Part of this target's surface is a strand face where greasy patches sit among charges of both signs. A binder has to cover the apolar side chains closely while giving each nearby arginine and glutamate a partner of opposite charge. Where opposite charges on the target lie close together, a side chain that satisfies one can crowd the other.

The target is a ribosome-associated protein of the HPF/RaiA family from a Planctomycetaceae bacterium, and the sequence used may be one domain of it. Proteins of this family bind the ribosome. The binder is a nanobody, a single antibody domain that grips mainly through three loops, CDR1, CDR2 and CDR3. Everything said here about structure or binding comes from computational prediction; none of it has been measured.

Target sequence: MKINVHIDSSISSSASDLIHRRCSFAFSRFESSIDEVFVTLTDENGPRGGESIRCVVRIQISKRPDIIIHEQCDTFERAVGIAIERAAHQVARKINRRGFANATLRRGFIPTGIEAVPA
Starting nanobody: QVQLQESGGGLVQAGGSLRLSCAASGTLGGFNIMGWYRQAPGKERELVASITNGGSTIYADSVKGRFTISRDNAKNTVYLQMNSLKPEDTAVYYCAVDDYDRRSWDKITRYWGQGTQVTVSS

Computed backbone of the complex, before any changes:
């Protein structure tokens, strides 16, 4: 699973580490189904207040249309956290429509549930 | 170049409904986000609702349950159904489209419409 990150220069560089950690936590159990994750973080109006930080998450799932989730919040931490959580729920829903977790019968391991997202 | 044309604004009594439309002319990439923003006199422009190609939506808290965003991908057109309108919804409503480059995902071009006035009288 490849993770591509774009962050506007006005946003703290620490956002990249946050995005990578949250994506790994949220999507690793779906790794066999996900080809690529794209995360874009933009500052719509700068730090003057309001909900100006937009996070867009695009998930490339094998043989399926992309999942695209967006969120806009007052901080990048909140925008990232909510967008990735919503994206993970949509990935789980798409995989469940295809049937049960496809790796269980072939490799004999038990899929883990969704864990709490680390802060 | 992409141009956006809003329509459907006007004067309506409180409790009434309006449906805004915005058609994008020109060529959009395969990944884009369409949305509605509004600006009341003396206030900053705020997000009202937005929708992805895939149909994922967000709404401002002030409009949840009253407004519905939708889109027709074949026509590159976004709609805003506004129900149970309040005087506080009075603003100029702007259509916006964020066009993402599929190959270079970090290149984003935003287009704005000219705005359409919505006035809700008590």
């Amino acid at each position: 699973m490849k993770i591509n990150v774009h962050i506007d220069s006005s946003i703290s560089s620490s956002a990249s580490d946050l995005i990578h950690r949250r994506c790994s936590f949220a999507f690793s159990r779906f790794e066999s189904s996900i080809d690529e994750v794209f995360v874009t973080l933009t500052d719509e109006n700068g730090p003057r207040g309001g909900e100006s930080i937009r996070c867009v998450v695009r998930i490339q799932i094998s043989k399926r249309p992309d999942i695209i989730i967006h969120e806009q919040c007052d901080t990048f931490e909140r925008a990232v956290g909510i967008a990735i959580e919503r994206a993970a729920h949509q990935v789980a829903r798409k995989i469940n429509r295809r049937g049960f977790a496809n790796a269980t019968l072939r490799r004999g391991f038990i899929p883990t549930g969704i864990e709490a997202v680390p802060a | 170049q992409v141009q956006l044309q809003e329509s459907g604004g006007g004067l309506v009594q409180a409790g009434g409904s309006l449906r805004l439309s915005c058609a994008a002319s020109g060529t959009l990439g395969g990944f884009n986000i369409m949305g509605w923003y509004r600006q009341a006199p003396g206030k900053e422009r705020e997000l009202v609702a937005s929708i992805t190609n895939g149909g994922s939506t967000i709404y401002a808290d002030s409009v949840k349950g009253r407004f519905t965003i939708s889109r027709d991908n074949a026509k590159n057109t976004v709609y805003l159904q506004m129900n149970s309108l309040k005087p506080e919804d009075t603003a100029v409503y702007y259509c916006a489209v964020d066009d993402y480059d599929r190959r270079s995902w970090d290149k984003i071009t935003r287009y704005w419409g000219q705005g359409t006035q919505v006035t809700v009288s008590s």

Both chains are numbered sequentially from their first residue, so the nanobody numbers don't follow an antibody scheme. In the starting model, Phe31 and Ile33 of CDR1 cover the target's Val56, with Phe31 also on Ile68 and Ile33 on His70. In CDR2, Ser50 and Thr52 hydrogen-bond to the strand bearing Ile68 and His70, and Ile58 lies over His70 and Glu71. In CDR3, Trp105 covers Phe38, Asp98 forms a salt bridge with Arg54, and Arg110 forms one with Glu44.

The first substitution is Ser56Gly, in CDR2. Ser56 rests against the target's Ile69 and makes no hydrogen bond there. What the Ser56Gly variant is predicted to do to binding, relative to the best design so far, is reduce it. The model no longer places Gly56 reliably. Glycine has no side chain to cover Ile69, but that is a small loss and explains the result only weakly. The starting design stays in place.

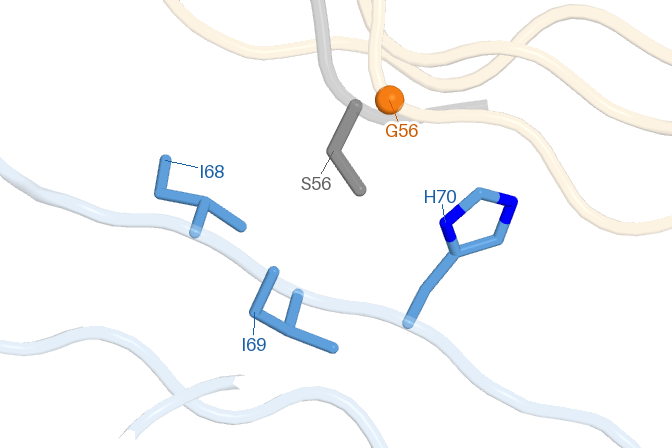
Close-up of Ser56Gly, with the old side chain in gray, the new residue in orange and the target's Ile68, Ile69 and His70 in blue. Throughout, dashed lines are the polar contacts of just the one model drawn; only those that persist from model to model count as bonds in the text.

Next comes Ser50Gly, also in CDR2. Ser50 hydrogen-bonds to the target's His70 and sits against it. If we introduce Ser50Gly, what the prediction shows is looser binding. The binder's placement becomes uncertain, so no new contacts can be read with confidence. The likely reason is the missing hydroxyl, since glycine has no side chain to hydrogen-bond to His70. The starting design is kept.

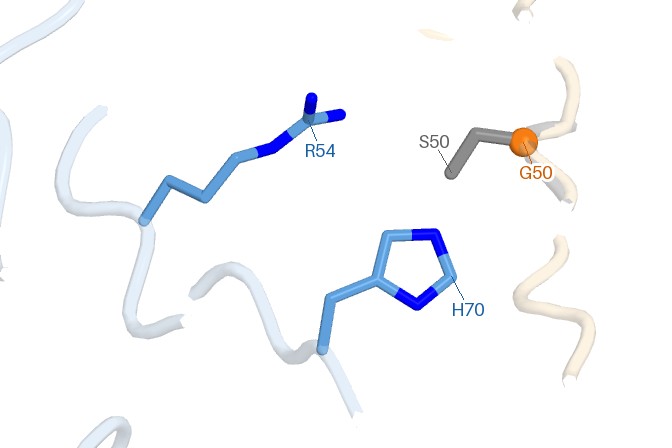
Close-up of Ser50Gly, the variant laid onto the earlier design's pose, with the target's Arg54 and His70.

Ser56Tyr returns to the CDR2 position beside Ile69 and puts a large aromatic ring where the small serine was. Following Ser56Tyr, the target is predicted to be bound worse than by the best design so far. No trustworthy contacts emerge for Tyr56. Tyrosine may simply be too bulky here, though glycine fares worse than serine as well, so size alone can't be the whole story. Serine stays.

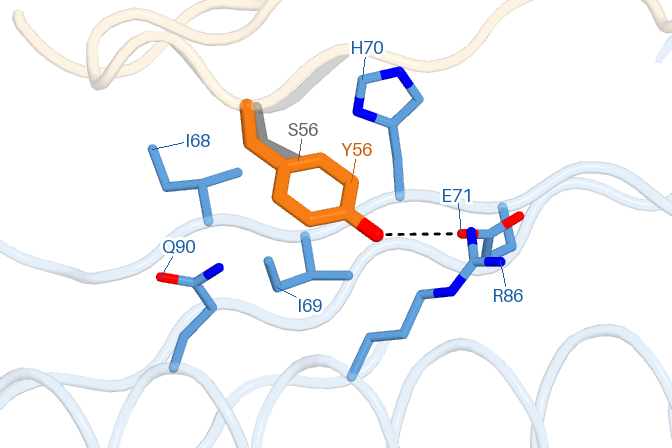
Close-up of Ser56Tyr with the target's Ile68, Ile69, His70, Glu71, Arg86 and Gln90.

Ile51Lys changes a CDR2 residue that makes only slight contact with the target's His70. Here's the takeaway for Ile51Lys: predicted binding deteriorates. The model gives no dependable position for Lys51. A plausible cause is the swap of an apolar side chain for a charged one, with no acidic partner evident in the contacts. Isoleucine remains.

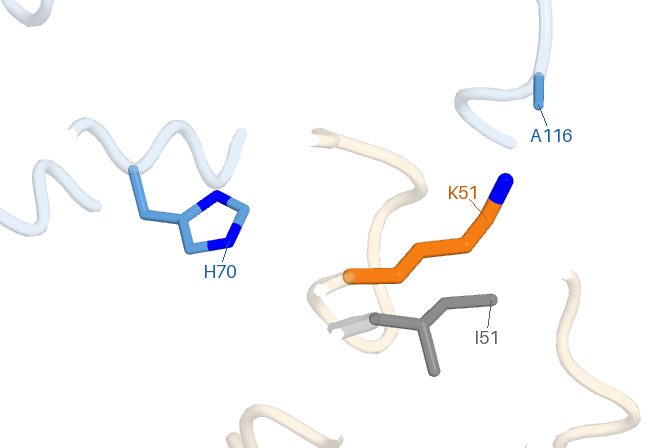
Close-up of Ile51Lys with the target's His70 and Ala116.

Ser56Val tests a compact apolar side chain at position 56, where serine touches Ile69. What the Ser56Val variant is predicted to do to binding, relative to the best design so far, is reduce it. Valine ought to suit an isoleucine neighbor, yet the interface loses its definition. Glycine, tyrosine and valine all rank below serine here, and the contacts don't explain why. Serine is retained.

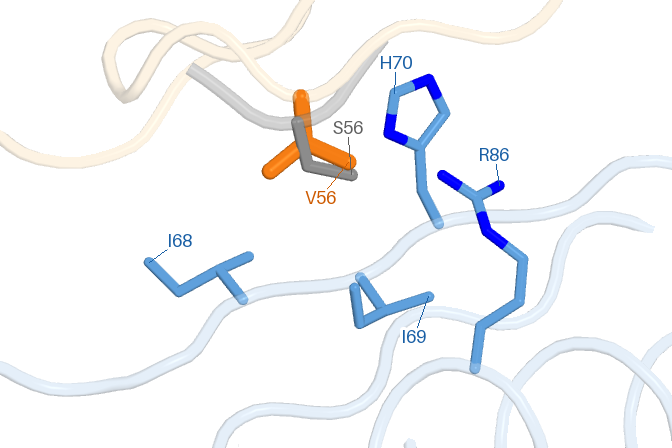
Close-up of Ser56Val with the target's Ile68, Ile69, His70 and Arg86.

Ile58Leu is a quiet change on paper. Ile58, in CDR2, lies over the target's His70 and Glu71, and leucine is just as apolar, with the same number of atoms. If we introduce Ile58Leu, what we can expect from the model is looser binding. Leu58 has no well-defined placement. Because greasiness and size barely change, the likely culprit is shape: leucine branches farther from the backbone than isoleucine does. Isoleucine stays.

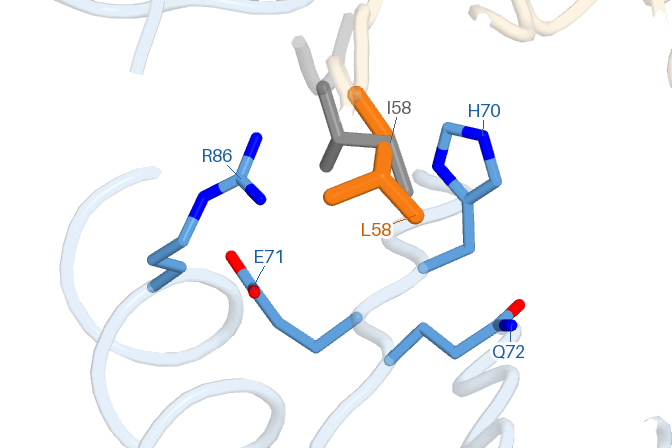
Close-up of Ile58Leu with the target's His70, Glu71, Gln72 and Arg86.

Ile108Val trims a CDR3 side chain that lightly touches the target's Thr40 and Thr42. Following Ile108Val, the target is predicted to be bound worse than by the best design so far. The variant's contacts can't be assigned with confidence. Valine is one carbon smaller, so it may reach the two threonines less well, though the original contact is slight to begin with. The design is unchanged.

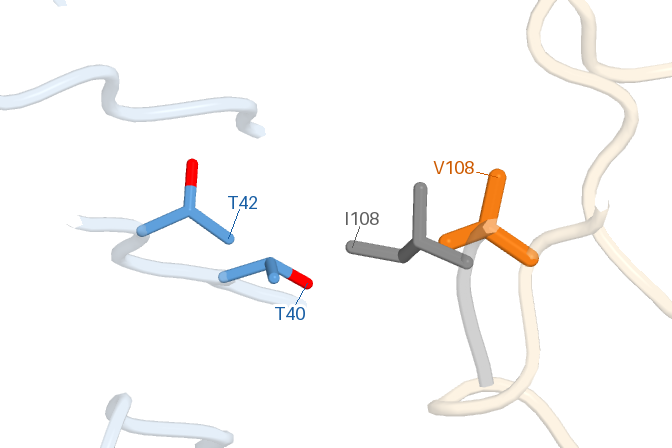
Close-up of Ile108Val with the target's Thr40 and Thr42.

Trp105Met replaces the CDR3 tryptophan that covers the target's Phe38. Here's the takeaway for Trp105Met: predicted binding improves. Met105 keeps Phe38, adds contact with Arg58, and hydrogen-bonds through its backbone to Thr40. Elsewhere, Phe31 reaches Asp66, Ser56 hydrogen-bonds to Arg86, and the backbone of Arg102 hydrogen-bonds to Arg58. Methionine is slimmer and more flexible than tryptophan while still apolar, which may let the loop settle closer. This variant becomes the best design so far.

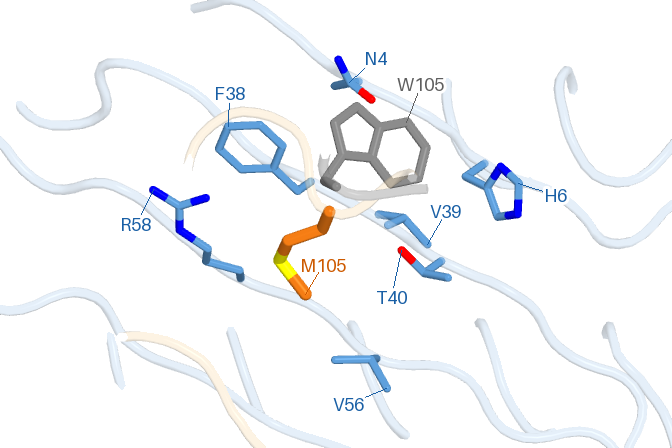
Close-up of Trp105Met with the target's Asn4, His6, Phe38, Val39, Thr40, Val56 and Arg58.

Arg110Lys swaps one positive CDR3 side chain for another. Arg110 forms a salt bridge with the target's Glu44 but also lies close to the target's Arg54, which carries the same charge. What the Arg110Lys variant is predicted to do to binding, relative to the best design so far, is improve it by a wide margin. Lys110 keeps the salt bridge with Glu44, and the close approach to Arg54 is gone. Relief of that repulsion is the likely gain. Lys110 is carried forward, together with Met105.

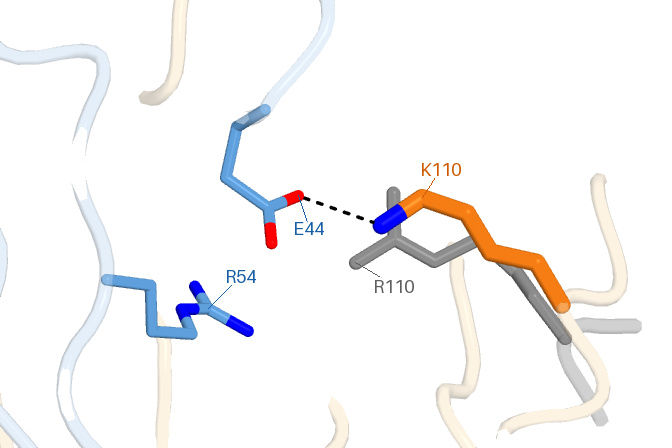
Close-up of Arg110Lys with the target's Glu44 and Arg54.

Ser50Thr goes back to the CDR2 serine, which in the current design hydrogen-bonds to both Arg54 and His70 of the target. If we introduce Ser50Thr, what the model leads us to expect is much looser binding. Thr50 can't be placed reliably. Threonine keeps the hydroxyl but adds a methyl group, so the extra bulk is the probable problem. With the glycine result, this suggests a spot that needs a hydroxyl on a very small side chain. Serine stays.

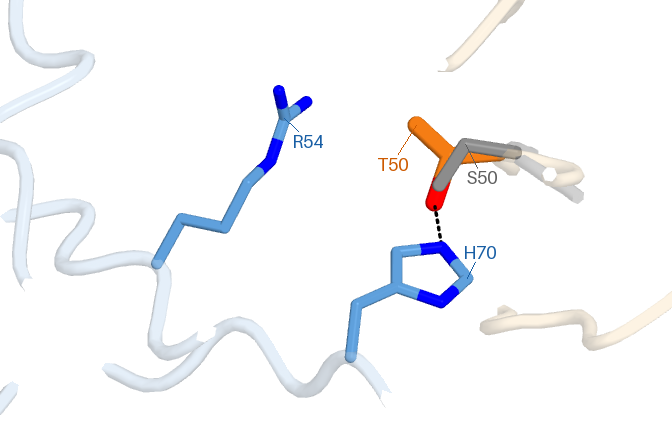
Close-up of Ser50Thr with the target's Arg54 and His70.

Arg102Tyr alters a CDR3 residue whose backbone hydrogen-bonds to the target's Arg58. Following Arg102Tyr, the target is predicted to be bound about as well as by the best design so far. The backbone hydrogen bond survives and the tyrosine side chain now also rests on Arg58. Since the main contact comes from the backbone, a change of side chain probably matters little. With no clear gain, Arg102 is kept.

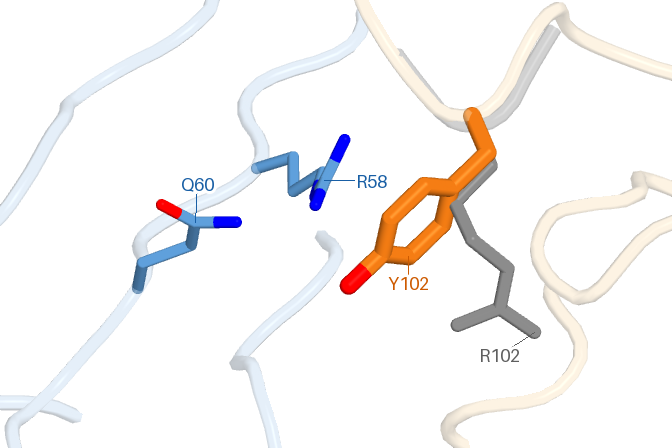
Close-up of Arg102Tyr with the target's Arg58 and Gln60.

Ser56Thr/Asp98Met changes two loops at once. Ser56 touches Ile69 and hydrogen-bonds to Arg86, while Asp98 in CDR3 forms a salt bridge with Arg54 and lies near the like-charged Glu44. Here's the takeaway for Ser56Thr/Asp98Met: predicted binding deteriorates badly. The nanobody is modelled in a different place on the target. There, Thr56 lies on Met1 and Ile3, hydrogen-bonds to Glu31, and uses its backbone to hydrogen-bond to His20, while Met98 sits on Asp17. Methionine can't replace the charge that pairs with Arg54, which may contribute, but the two effects can't be separated. Neither substitution is kept.

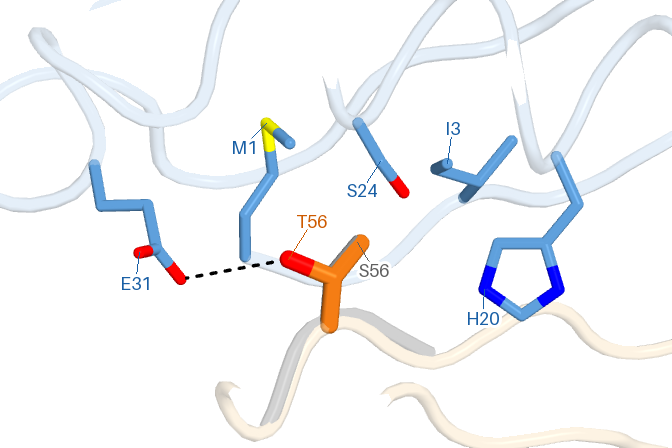
Close-up of Ser56Thr, the old binder laid onto the new pose, with the target's Met1, Ile3, His20, Ser24 and Glu31.

Ile33Asp/Asp98Tyr pairs a CDR1 change with another at position 98. Ile33 lies against the target's Arg54, Val56 and His70, and Asp98 holds its salt bridge with Arg54. What the Ile33Asp/Asp98Tyr variant is predicted to do to binding, relative to the best design so far, is reduce it sharply. Neither new residue has a credible placement. One substitution puts a charge in an apolar contact and the other removes a charge from a salt bridge. Either could do harm, and the pair doesn't show which matters more. Both original residues stay.

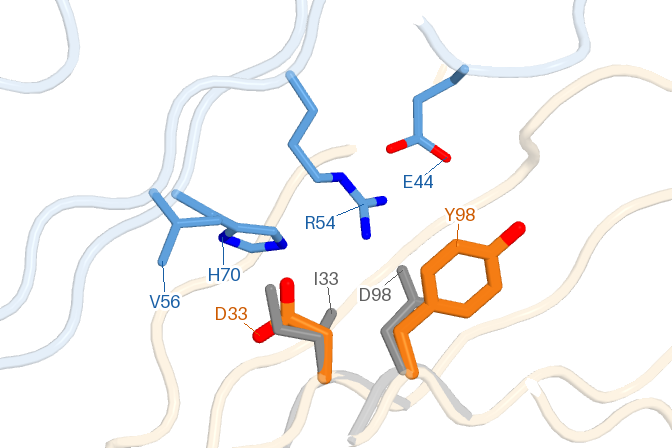
Close-up of Ile33Asp/Asp98Tyr, the variant laid onto the earlier design's pose, with the target's Glu44, Arg54, Val56 and His70.

Ile51Phe/Arg102Thr enlarges the CDR2 residue that grazes His70 and shortens the CDR3 residue whose backbone hydrogen-bonds to Arg58. If we introduce Ile51Phe/Arg102Thr, what the prediction points to is far looser binding. The model loses a dependable arrangement at both positions. The bulk of phenylalanine is one possible cause, but nothing here isolates it from the loss of arginine. The best design so far stands.

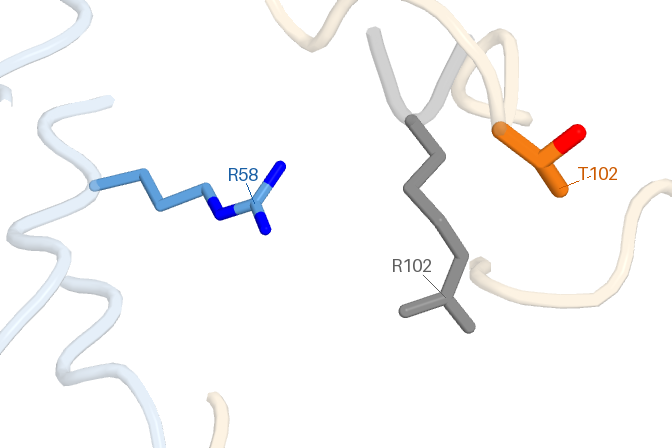
Close-up of Arg102Thr with the target's Arg58.

Ser56Gly/Met105Trp brings back two residues already seen: glycine at 56 and the original tryptophan at 105. Ser56 touches Ile69 and hydrogen-bonds to Arg86; Met105 covers Phe38 and Arg58 and hydrogen-bonds through its backbone to Thr40. Following Ser56Gly/Met105Trp, the target is predicted to be bound better than by the best design so far. The pose shifts. Gly56 hydrogen-bonds through its backbone to Glu115, and Trp105 spreads over Thr40, Val56, Arg58 and Ile68. Phe31 trades Arg58 and Asp66 for Val56, Tyr37 hydrogen-bonds to Gln72, and Arg45 to Asn45, while Ser50 gives up its bond to Arg54. The broad aromatic surface of tryptophan plausibly helps, but the credit belongs to the pair. Both substitutions are carried forward, with Lys110.

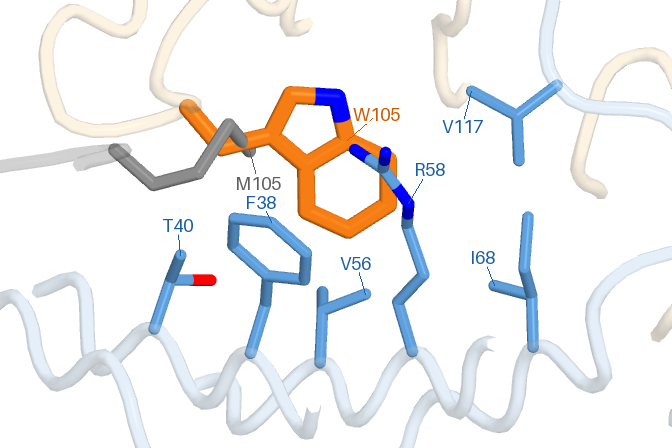
Close-up of Met105Trp with the target's Phe38, Thr40, Val56, Arg58, Ile68 and Val117.

Ile58Asp puts a negative charge at the CDR2 position that covers the target's His70, Glu71 and Gln72. Here's the takeaway for Ile58Asp: predicted binding deteriorates severely. No reliable contacts remain for Asp58. Aspartate gives up the apolar surface and brings a negative charge toward Glu71, which probably repels it. Isoleucine stays.

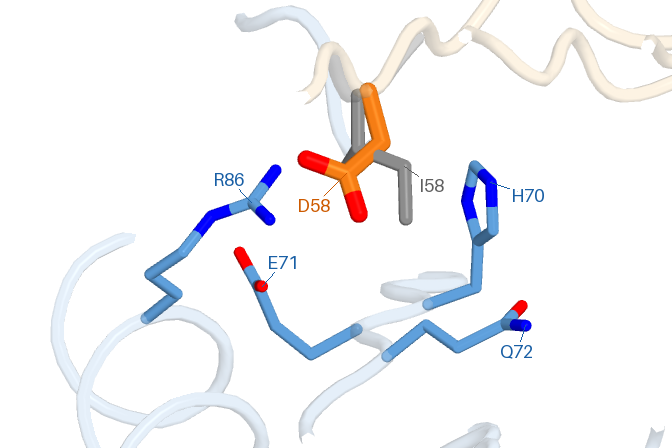
Close-up of Ile58Asp, the variant laid onto the earlier design's pose, with the target's His70, Glu71, Gln72 and Arg86.

Ile58His tries an aromatic but polar ring over the same three target residues. What the Ile58His variant is predicted to do to binding, relative to the best design so far, is reduce it greatly. His58 still rests on His70 and Gln72 but no longer on Glu71. Farther away, Arg45 loses its hydrogen bond to Asn45 and Tyr100 its contact with Val56. Histidine is more polar than isoleucine, so it probably makes a poorer apolar cover. Ile58 is kept.

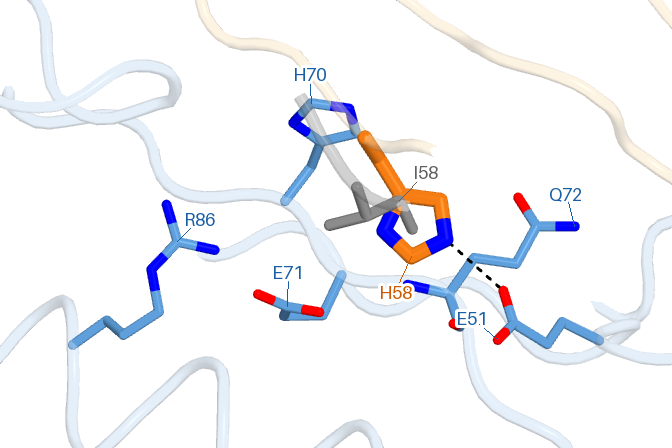
Close-up of Ile58His with the target's Glu51, His70, Glu71, Gln72 and Arg86.

The overall best is therefore the Ser56Gly/Met105Trp variant built on Arg110Lys. Since Trp105 is the original residue, it differs from the starting nanobody only by Ser56Gly and Arg110Lys, and it is predicted to bind far better.

Final design: QVQLQESGGGLVQAGGSLRLSCAASGTLGGFNIMGWYRQAPGKERELVASITNGGGTIYADSVKGRFTISRDNAKNTVYLQMNSLKPEDTAVYYCAVDDYDRRSWDKITKYWGQGTQVTVSS

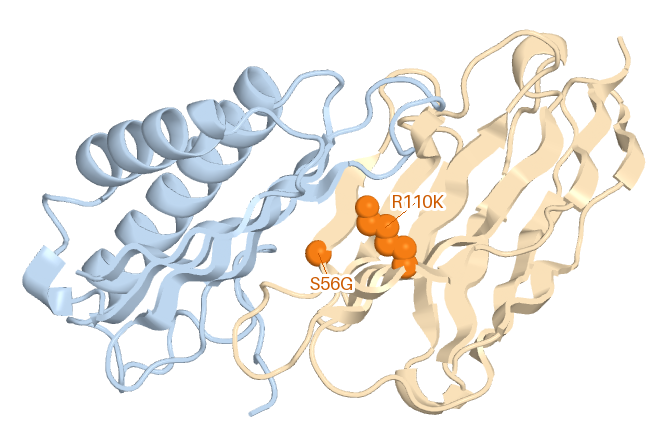
The whole final complex, with the target in pale blue, the binder in pale orange and the side chains that differ from the start as orange spheres.

What the predictions favor for this target is a closely fitted apolar core with matched charges beside it. Phe31, Ile33 and Trp105 cover the patch around Val56 and Ile68, and position 105 calls for a large apolar side chain: methionine and tryptophan each do well in a different setting. Ile58 should stay isoleucine over His70, Glu71 and Gln72, since leucine, histidine and aspartate all fare worse. Position 50 favors serine, small and with a hydroxyl for His70. Position 108 prefers isoleucine to valine beside Thr40 and Thr42.

For the charges, a lysine at 110 suits Glu44 better than an arginine that also crowds Arg54. Asp98 is worth keeping opposite Arg54, although it was only ever changed alongside other residues. Position 102 tolerates tyrosine, as its key contact comes from the backbone.

Position 56 carries the strongest caution. Glycine there ranks worse in the starting design, yet belongs to the best one, where its backbone meets Glu115, so its value seems to depend on its surroundings. The predictions advise against a lysine at 51, a polar or charged side chain at 58, and extra bulk at 50.